Target, a surface-adhesin E family protein from Acinetobacter: MKILLFSLGLMSISTVTVAQTVTVAQEWQLIAEDAYHQISLNTQTVASIQREEQNLLKVWTNWQVYTEQGPQDQLRGDFTMVMYYINCQSQTIAESSRTSYFANGLQRSSKASTWHDLRPVAENSLAAQIIKIACQAQQMN

Starting nanobody, numbered sequentially along the chain: EVQLVESGGGLVQAGGSLRLSCVASGITIRGSLLAWYRQPPGNERDWVATIFGSNTRYADSVKGRFTVSRDNAKNTLYLQMNSLEPEDTATYYCWDKMRDIWGQGTLVTVSS

Backbone model:
């Protein structure tokens, strides 16, 4: 997993960095890239919630397909919105929901789990980075 | 208090146009995924349009006639509805997905 920042002069990418065709407004910061996705997070959408005396965060990520074809019949420009619960004290995370958006207007949703499924994460994983960014954003608030 | 408030509904003749507004307060809509839904009388709430950044999506029944847009400076989501048909009669709601909040709705009645 690699954190990507836009950098000047990437000659190996087709001619220019175009304005994002999907939705990554400047408020959504690219945090990682995997085989199919550019993954972004918007710290302004991080929200605190209380559940059974735990202080949790709700955090949204955007997973935009950048390859010609992606998983689950997605194509370039399709994207998935994934919501996580995070406990900053225990450094645990759970994927709560996932909704994929297709150019033809189709949407597919799945509910994955609840805040009862918070689990620790591998060091240097994407999940670890999401926790770090979200919890730092909460402290700044 | 966080709120979404729709306005601009009313009675319009078939073929006419209306522009709906959804003003947010207590939050900024910048960077959120926003949608319009509508509920025809006696029916379930149906998806109409979605906007996320520059990305817009439309239900087939409104494609080419309706345009969703937003003005981040006014913290407002819009739905421009052209070539209105009686089947467009419904209460229209705006929705902010990231915060899971809905407006109270604005009624559009399209007369033949």
């Amino acid at each position: 997993m690699k954190i990507l920042l836009f950098s000047l002069g990437l000659m190996s990418i087709s001619t220019v960095t175009v304005a994002q065709t999907v939705t990554v407004a400047q408020e959504w910061q690219l945090i990682a890239e995997d085989a199919y996705h550019q993954i972004s997070l918007n710290t302004q959408t991080v929200a605190s919630i209380q559940r059974e005396e735990q202080n949790l965060l709700k955090v949204w990520t955007n997973w935009q397909v950048y390859t010609e074809q992606g998983p689950q019949d997605q194509l370039r420009g399709d994207f998935t919105m994934v919501m996580y619960y995070i406990n900053c004290q225990s450094q645990t995370i759970a994927e709560s929901s996932r909704t994929s958006y297709f150019a033809n207007g189709l949407q597919r949703s799945s509910k994955a789990s609840t805040w009862h499924d918070l689990r620790p994460v591998a060091e240097n994983s994407l999940a670890a980075q999401i926790i770090k960014i979200a919890c730092q954003a909460q402290q700044m608030n | 208090e966080v709120q979404l408030v729709e306005s601009g509904g009313g009675l319009v003749q078939a073929g006419g146009s209306l522009r709906l507004s959804c003003v947010a307060s207590g939050i900024t809509i910048r960077g959120s995924l926003l949608a319009w839904y509508r509920q025809p009388p006696g029916n379930e709430r149906d998806w109409v349009a979605t906007i996320f950044g520059s990305n817009t999506r439309y239900a087939d029944s409104v494609k080419g006639r309706f345009t969703v847009s937003r003005d981040n400076a006014k913290n407002t989501l819009y739905l421009q509805m052209n070539s209105l048909e009686p089947e467009d009669t419904a209460t229209y709601y705006c929705w902010d997905k990231m915060r899971d909040i809905w407006g109270q709705g604005t009624l559009v009645t399209v007369s033949s």

All structures and effects on binding described here came from computational prediction, not from laboratory measurement.

## Variant 1: G53S

Binder G53, in CDR2, only grazed target T23. After G53S, the binder was predicted to hold the target about as tightly as the starting design did. The serine made no steady contact, so its small hydroxyl side chain apparently had nothing to contribute. The swap was not kept.

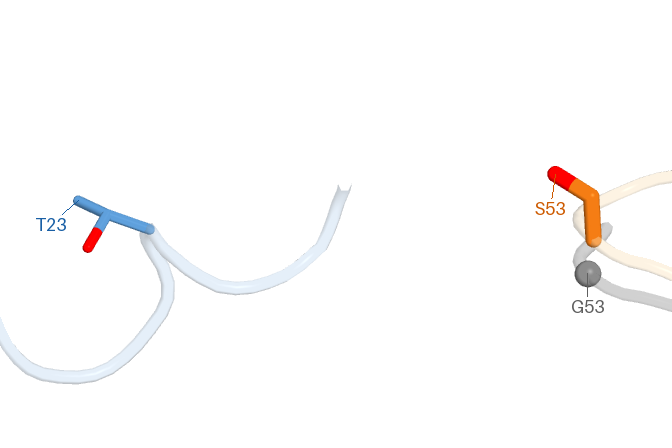
G53S beside target T23, with the old side chain in gray, the new one in orange and target residues in blue. Throughout, dashed lines are the polar contacts of just the one model drawn; a bond that most other predictions lack is treated as absent in the text.

## Variant 2: R30K

In CDR1, R30 lay against target E27 and formed a salt bridge with it. With R30K applied, predicted binding was maintained. The lysine still rested on E27 but made no salt bridge, suggesting that this ion pair was dispensable, at least while a long, positive side chain remained. R30 stayed.

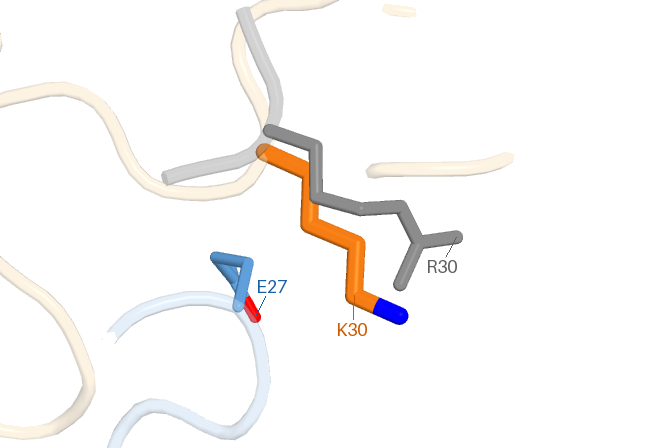
R30K with target E27.

## Variant 3: F52Q and K97N

F52, in CDR2, sat against target W28, N62, F79 and M81. K97, in CDR3, lay along target W60 and Y101 and hydrogen-bonded to T99. Together, F52Q and K97N yielded a far looser predicted binder than the starting design. The model could not place it reliably, so no new contacts could be read. Both swaps removed nonpolar surface facing aromatic residues, a plausible cost, though their shares could not be separated.

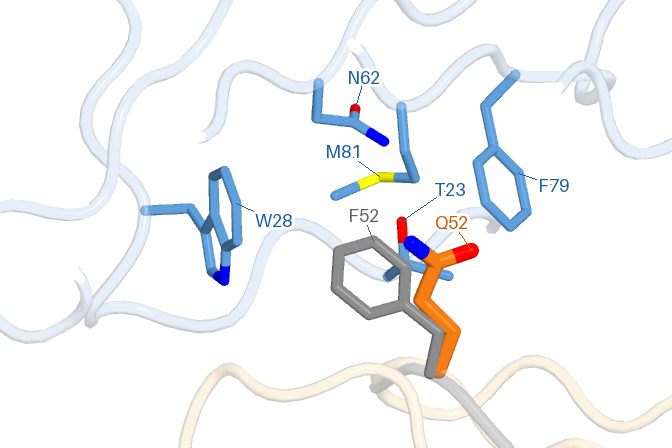
F52Q laid onto the earlier design's pose, with target W28, N62, F79 and M81.

## Variant 4: F52Y

F52Y alone added a hydroxyl to the ring that met target W28, N62, F79 and M81. Predicted binding after this swap was far weaker, and the complex had no dependable arrangement. Since the ring itself was preserved, the likely explanation was that this largely hydrophobic patch lacked room for the hydroxyl, or a partner to compensate for burying it.

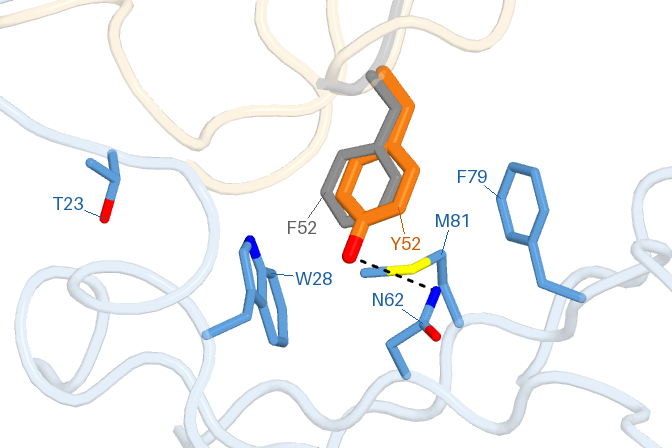
F52Y among target W28, N62, F79 and M81.

## Variant 5: S54G

Binder S54, in CDR2, brushed target T23. In the S54G variant, predicted recognition of the target was about equal to that of the starting design. The glycine had no lasting contact, and the serine side chain had probably added little. The starting design remained the best so far.

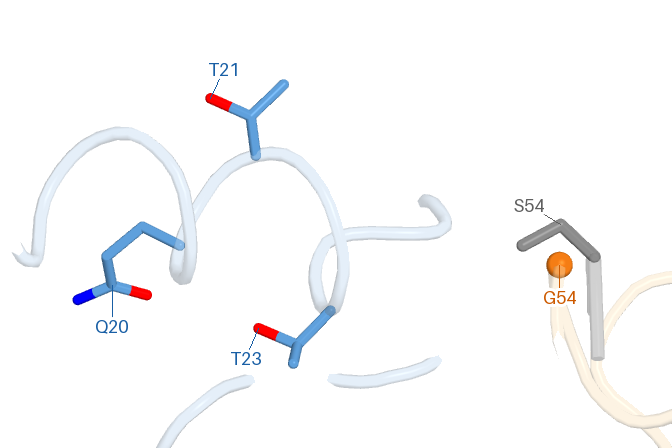
S54G near target Q20, T21 and T23.

## Variant 6: G31N and R57Y

G31, in CDR1, made a backbone hydrogen bond to target W28. R57, in CDR2, leaned on target F102 and A103 and hydrogen-bonded to the F102 backbone. After G31N and R57Y, the binder was expected to hold the target far more loosely than the best design so far. Its placement was uncertain. A side chain at 31 may have crowded the close backbone approach, or the rigid ring at 57 may have fitted poorly; neither was tested alone.

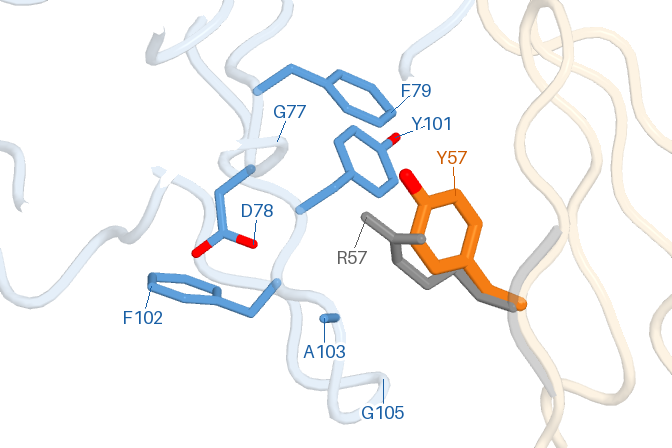
R57Y laid onto the earlier design's pose, near target Y101, F102 and A103.

## Variant 7: R30N and F52S

This pair replaced the binder's salt-bridge partner for target E27 and its ring against target W28, N62, F79 and M81. With R30N and F52S applied, predicted binding was greatly reduced, and no trustworthy binding mode emerged. Serine would leave most of the ring's space empty. That seemed the likelier cause, given the sensitivity of position 52, although R30N could have contributed.

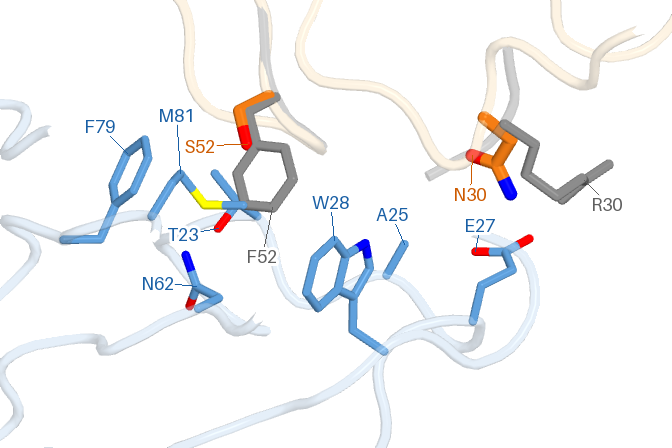
F52S and R30N laid onto the earlier design's pose, with target E27, W28, N62, F79 and M81.

## Variant 8: F52I and K97M

Aliphatic side chains replaced F52, which faced the target patch around W28 and F79, and K97, which met target W60, Y101 and T99. F52I with K97M yielded a far looser binder in the prediction, without a well-defined position on the target. Hydrophobicity alone was apparently insufficient at one or both sites: isoleucine lacks the flat ring, and methionine lacks lysine's charged, hydrogen-bonding tip.

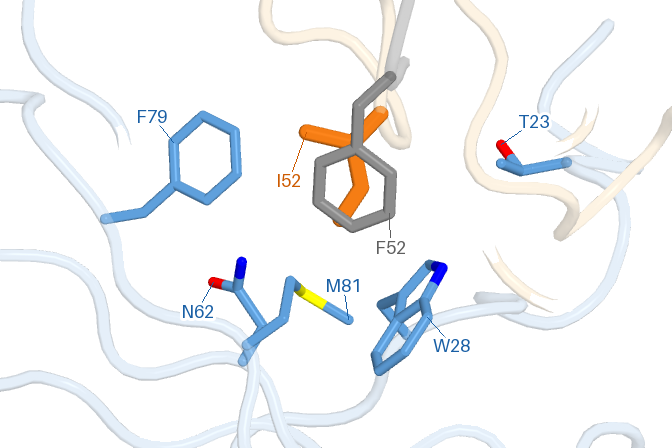
F52I with target W28, N62, F79 and M81.

## Variant 9: L33V and F52N

L33, in CDR1, touched target F79 and Y101, sharing F79 with binder F52. Computed binding after L33V and F52N was far weaker, and the model did not settle on a docking arrangement. Both swaps shortened side chains around the same target ring, and one added polarity, so they may have jointly stripped its hydrophobic cover.

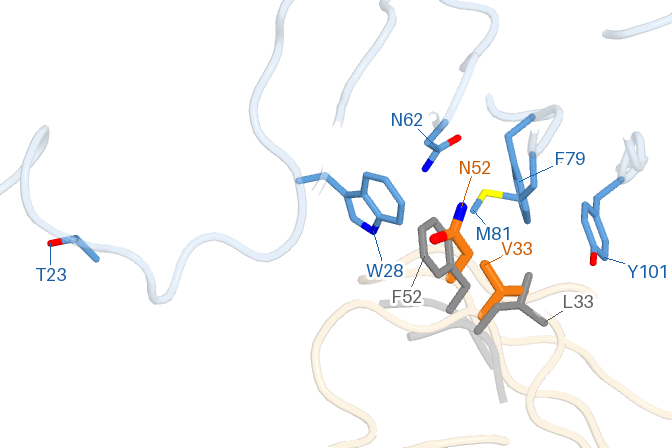
F52N and L33V with target W28, N62, F79, M81 and Y101.

## Variant 10: N55E

N55, in CDR2, rested against target T23 and F79. In the N55E variant, predicted recognition was far poorer than in the best design so far. No reliable complex was available to show why. One possibility was that a negative charge beside F79 lost contact with water without finding a compensating partner.

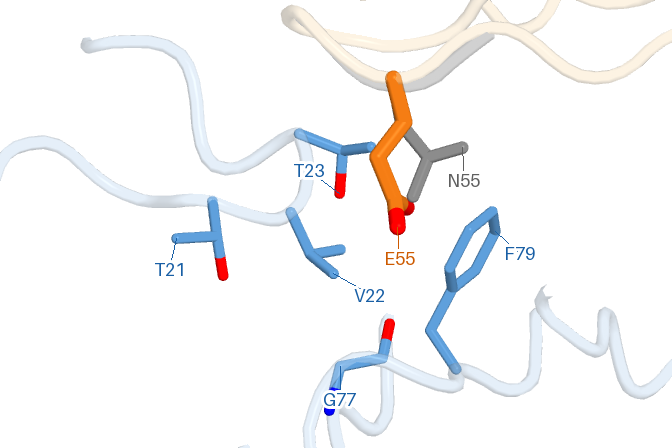
N55E laid onto the earlier design's pose, near target T23, G77 and F79.

## Variant 11: F52Y and R57P

This variant combined a hydroxyl on the ring facing target W28 and F79 with replacement of R57, which contacted target F102 and A103. After F52Y and R57P, the modelled binder held the target far more loosely and could not be positioned with confidence. F52Y had done as much alone, so little could be inferred about the proline beyond its failure to rescue the design.

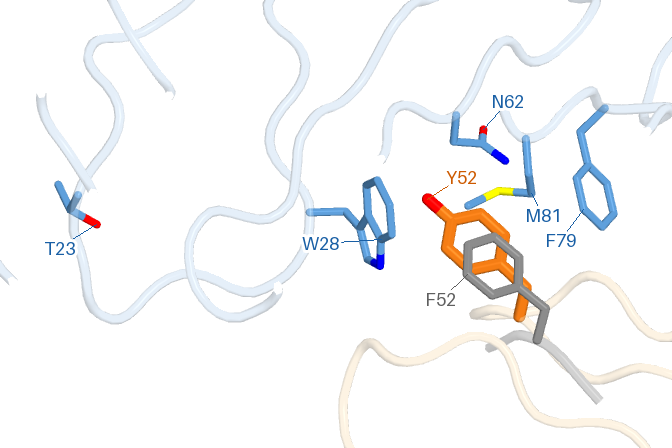
F52Y beside target W28, N62, F79 and M81.

## Variant 12: G31M and M98Y

G31 bonded through its backbone to target W28. M98, in CDR3, nestled among target W28, T45, W60 and M81 and made a backbone hydrogen bond to W60. With G31M and M98Y applied, predicted binding was sharply reduced, and the binder's location was unresolved. Both swaps added bulk near W28, so crowding from either was plausible. The starting design still stood.

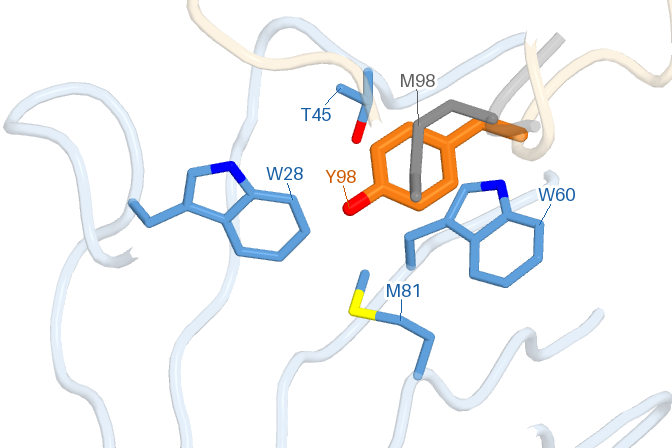
M98Y laid onto the earlier design's pose, with target W28, T45, W60 and M81.

## Variant 13: N55Q

N55Q lengthened the binder amide that lay against target T23 and F79 by one methylene. It yielded a tighter predicted binder than the starting design. Q55 kept the F79 contact, no longer rested on T23, and hydrogen-bonded to target Q64. The extra reach probably made that bond possible. Glutamate has nearly the same length, so the contrast with N55E pointed to a need for a neutral group able to donate hydrogen bonds. This became the best design so far.

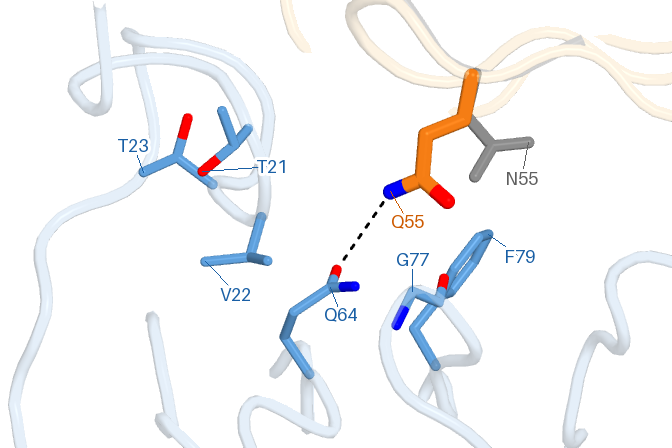
N55Q with target T23, Q64, G77 and F79.

## Variant 14: K97L

In the design carrying N55Q, binder K97 lay against target W60 and Y101. Predicted binding after K97L was far weaker than for that design. The leucine made only glancing contact with either ring. Lysine's long, unbranched chain presumably suited them better, and its positive tip may also have mattered, since aromatic faces attract cations and uncharged methionine had appeared only in a poorly performing pair. K97 stayed.

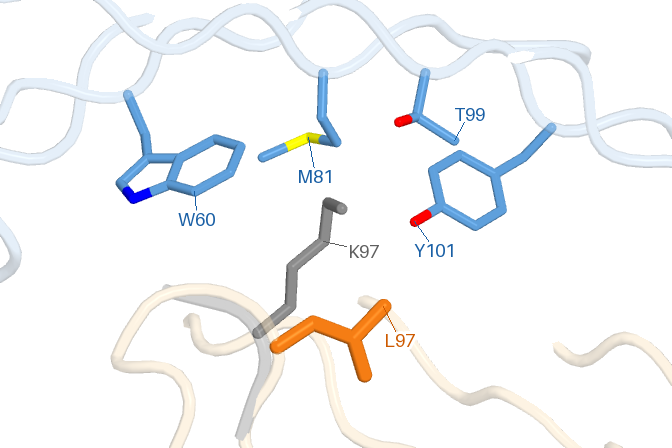
K97L with target W60, M81, T99 and Y101.

## Variant 15: R30Q and L33V

R30 formed its salt bridge with target E27, while L33 now touched target F79, M81 and Y101. In the variant with R30Q and L33V, predicted recognition was poorer than in the best design so far. Q30 stayed against E27 without the salt bridge. V33 reached only M81, and binder M98 lost its own contact with M81. Because R30K had shed the salt bridge harmlessly, the lost aromatic contacts at 33 looked the likelier cause, but glutamine also removed a charge. Neither swap was kept.

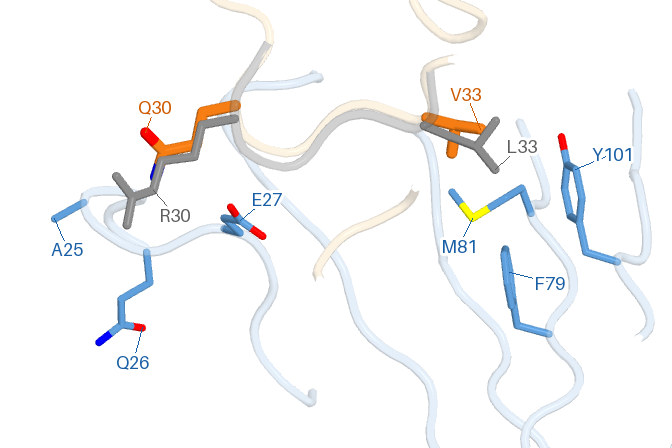
L33V and R30Q with target E27, F79, M81 and Y101.

## Variant 16: G53Y and R57L

In the N55Q design, G53 skimmed target A25, while R57 contacted target F102 and A103 and hydrogen-bonded to the backbones of G77 and F102. After G53Y and R57L, the binder was predicted to hold the target more tightly than the best design so far.

Y53 lay against target W28 and hydrogen-bonded to E27, a reach that serine had lacked. L57 gave up the arginine's hydrogen bonds and settled against target Y101 and F102. Elsewhere, binder Q55 gained a bond to the target G77 backbone, and binder R99 met target T45. Broader coverage of the target's aromatic residues probably helped, though neither swap could be credited alone. Both were carried forward with N55Q.

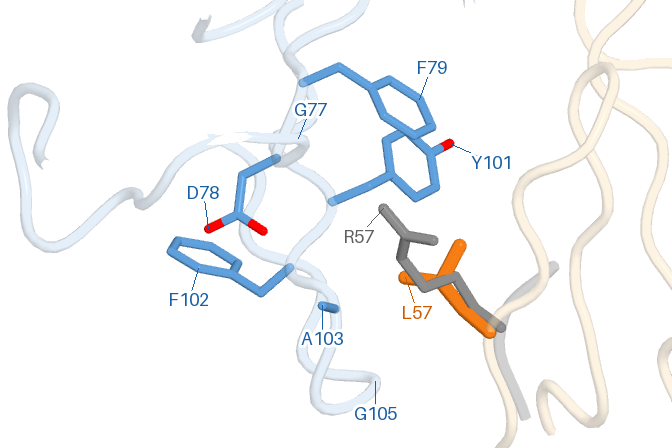
R57L near target G77, F79, Y101, F102 and A103.

## Variant 17: G31P and F52V

G31 still made its backbone bond to target W28, and F52 still met target W28, N62, F79 and M81. With G31P and F52V applied, predicted binding was greatly reduced relative to the best design so far.

P31 preserved the backbone bond and added contacts with target Q44 and T45, but V52 reached only W28 and F79. Binder Q55 gained a bond to target N62 and lost the one to G77, binder L57 met F79, and framework K63 bonded to the target A103 backbone. Meanwhile, binder L33 lost target F79 and K97 lost Y101. The smaller valine probably underfilled the central patch, although proline's part was not isolated. Neither swap was kept.

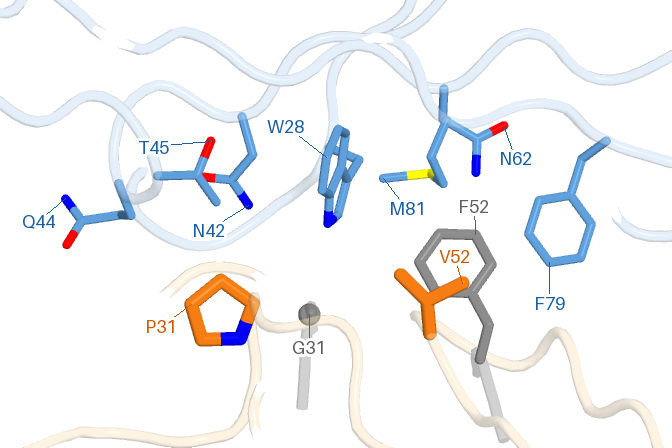
F52V and G31P with target W28, Q44, T45, N62, F79 and M81.

## The best design overall

Variant 16, carrying G53Y, N55Q and R57L, was the best design. It had a confidently modelled interface and was predicted to bind far better than the start.

Its sequence: EVQLVESGGGLVQAGGSLRLSCVASGITIRGSLLAWYRQPPGNERDWVATIFYSQTLYADSVKGRFTVSRDNAKNTLYLQMNSLEPEDTATYYCWDKMRDIWGQGTLVTVSS

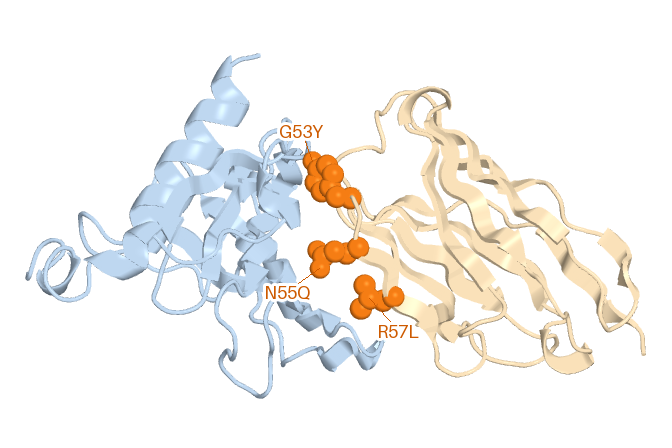
The final complex, with the target in pale blue, the binder in pale orange and the side chains changed from the start as orange spheres.

## What the predictions favored

The target offered an aromatic-rich strand surface formed by W28, W60, F79, M81 and Y101. Against it, the predictions favored phenylalanine at binder position 52 and long, unbranched lysine at 97. Binder L33, M98 and G31 completed this core, the latter two with backbone hydrogen bonds. They were only changed in pairs, so the case for keeping them was less direct. Framework W47, against target G105 and Q107, was never varied.

The gains came from CDR2 positions around that core. The predictions favored a long, neutral amide at 55 to reach target Q64. They also favored, as a pair, tyrosine at 53 against target E27 and W28 and leucine at 57 against target Y101 and F102. Position 30 tolerated lysine, and position 54 tolerated glycine.

The clearest things to avoid were tyrosine at 52, glutamate at 55 and leucine at 97, each of which sharply weakened predicted binding alone. Every pair that replaced F52 or G31, or shortened L33, also fared worse. Overall, the predictions favored leaving the closely fitted core intact and extending contacts from its edge.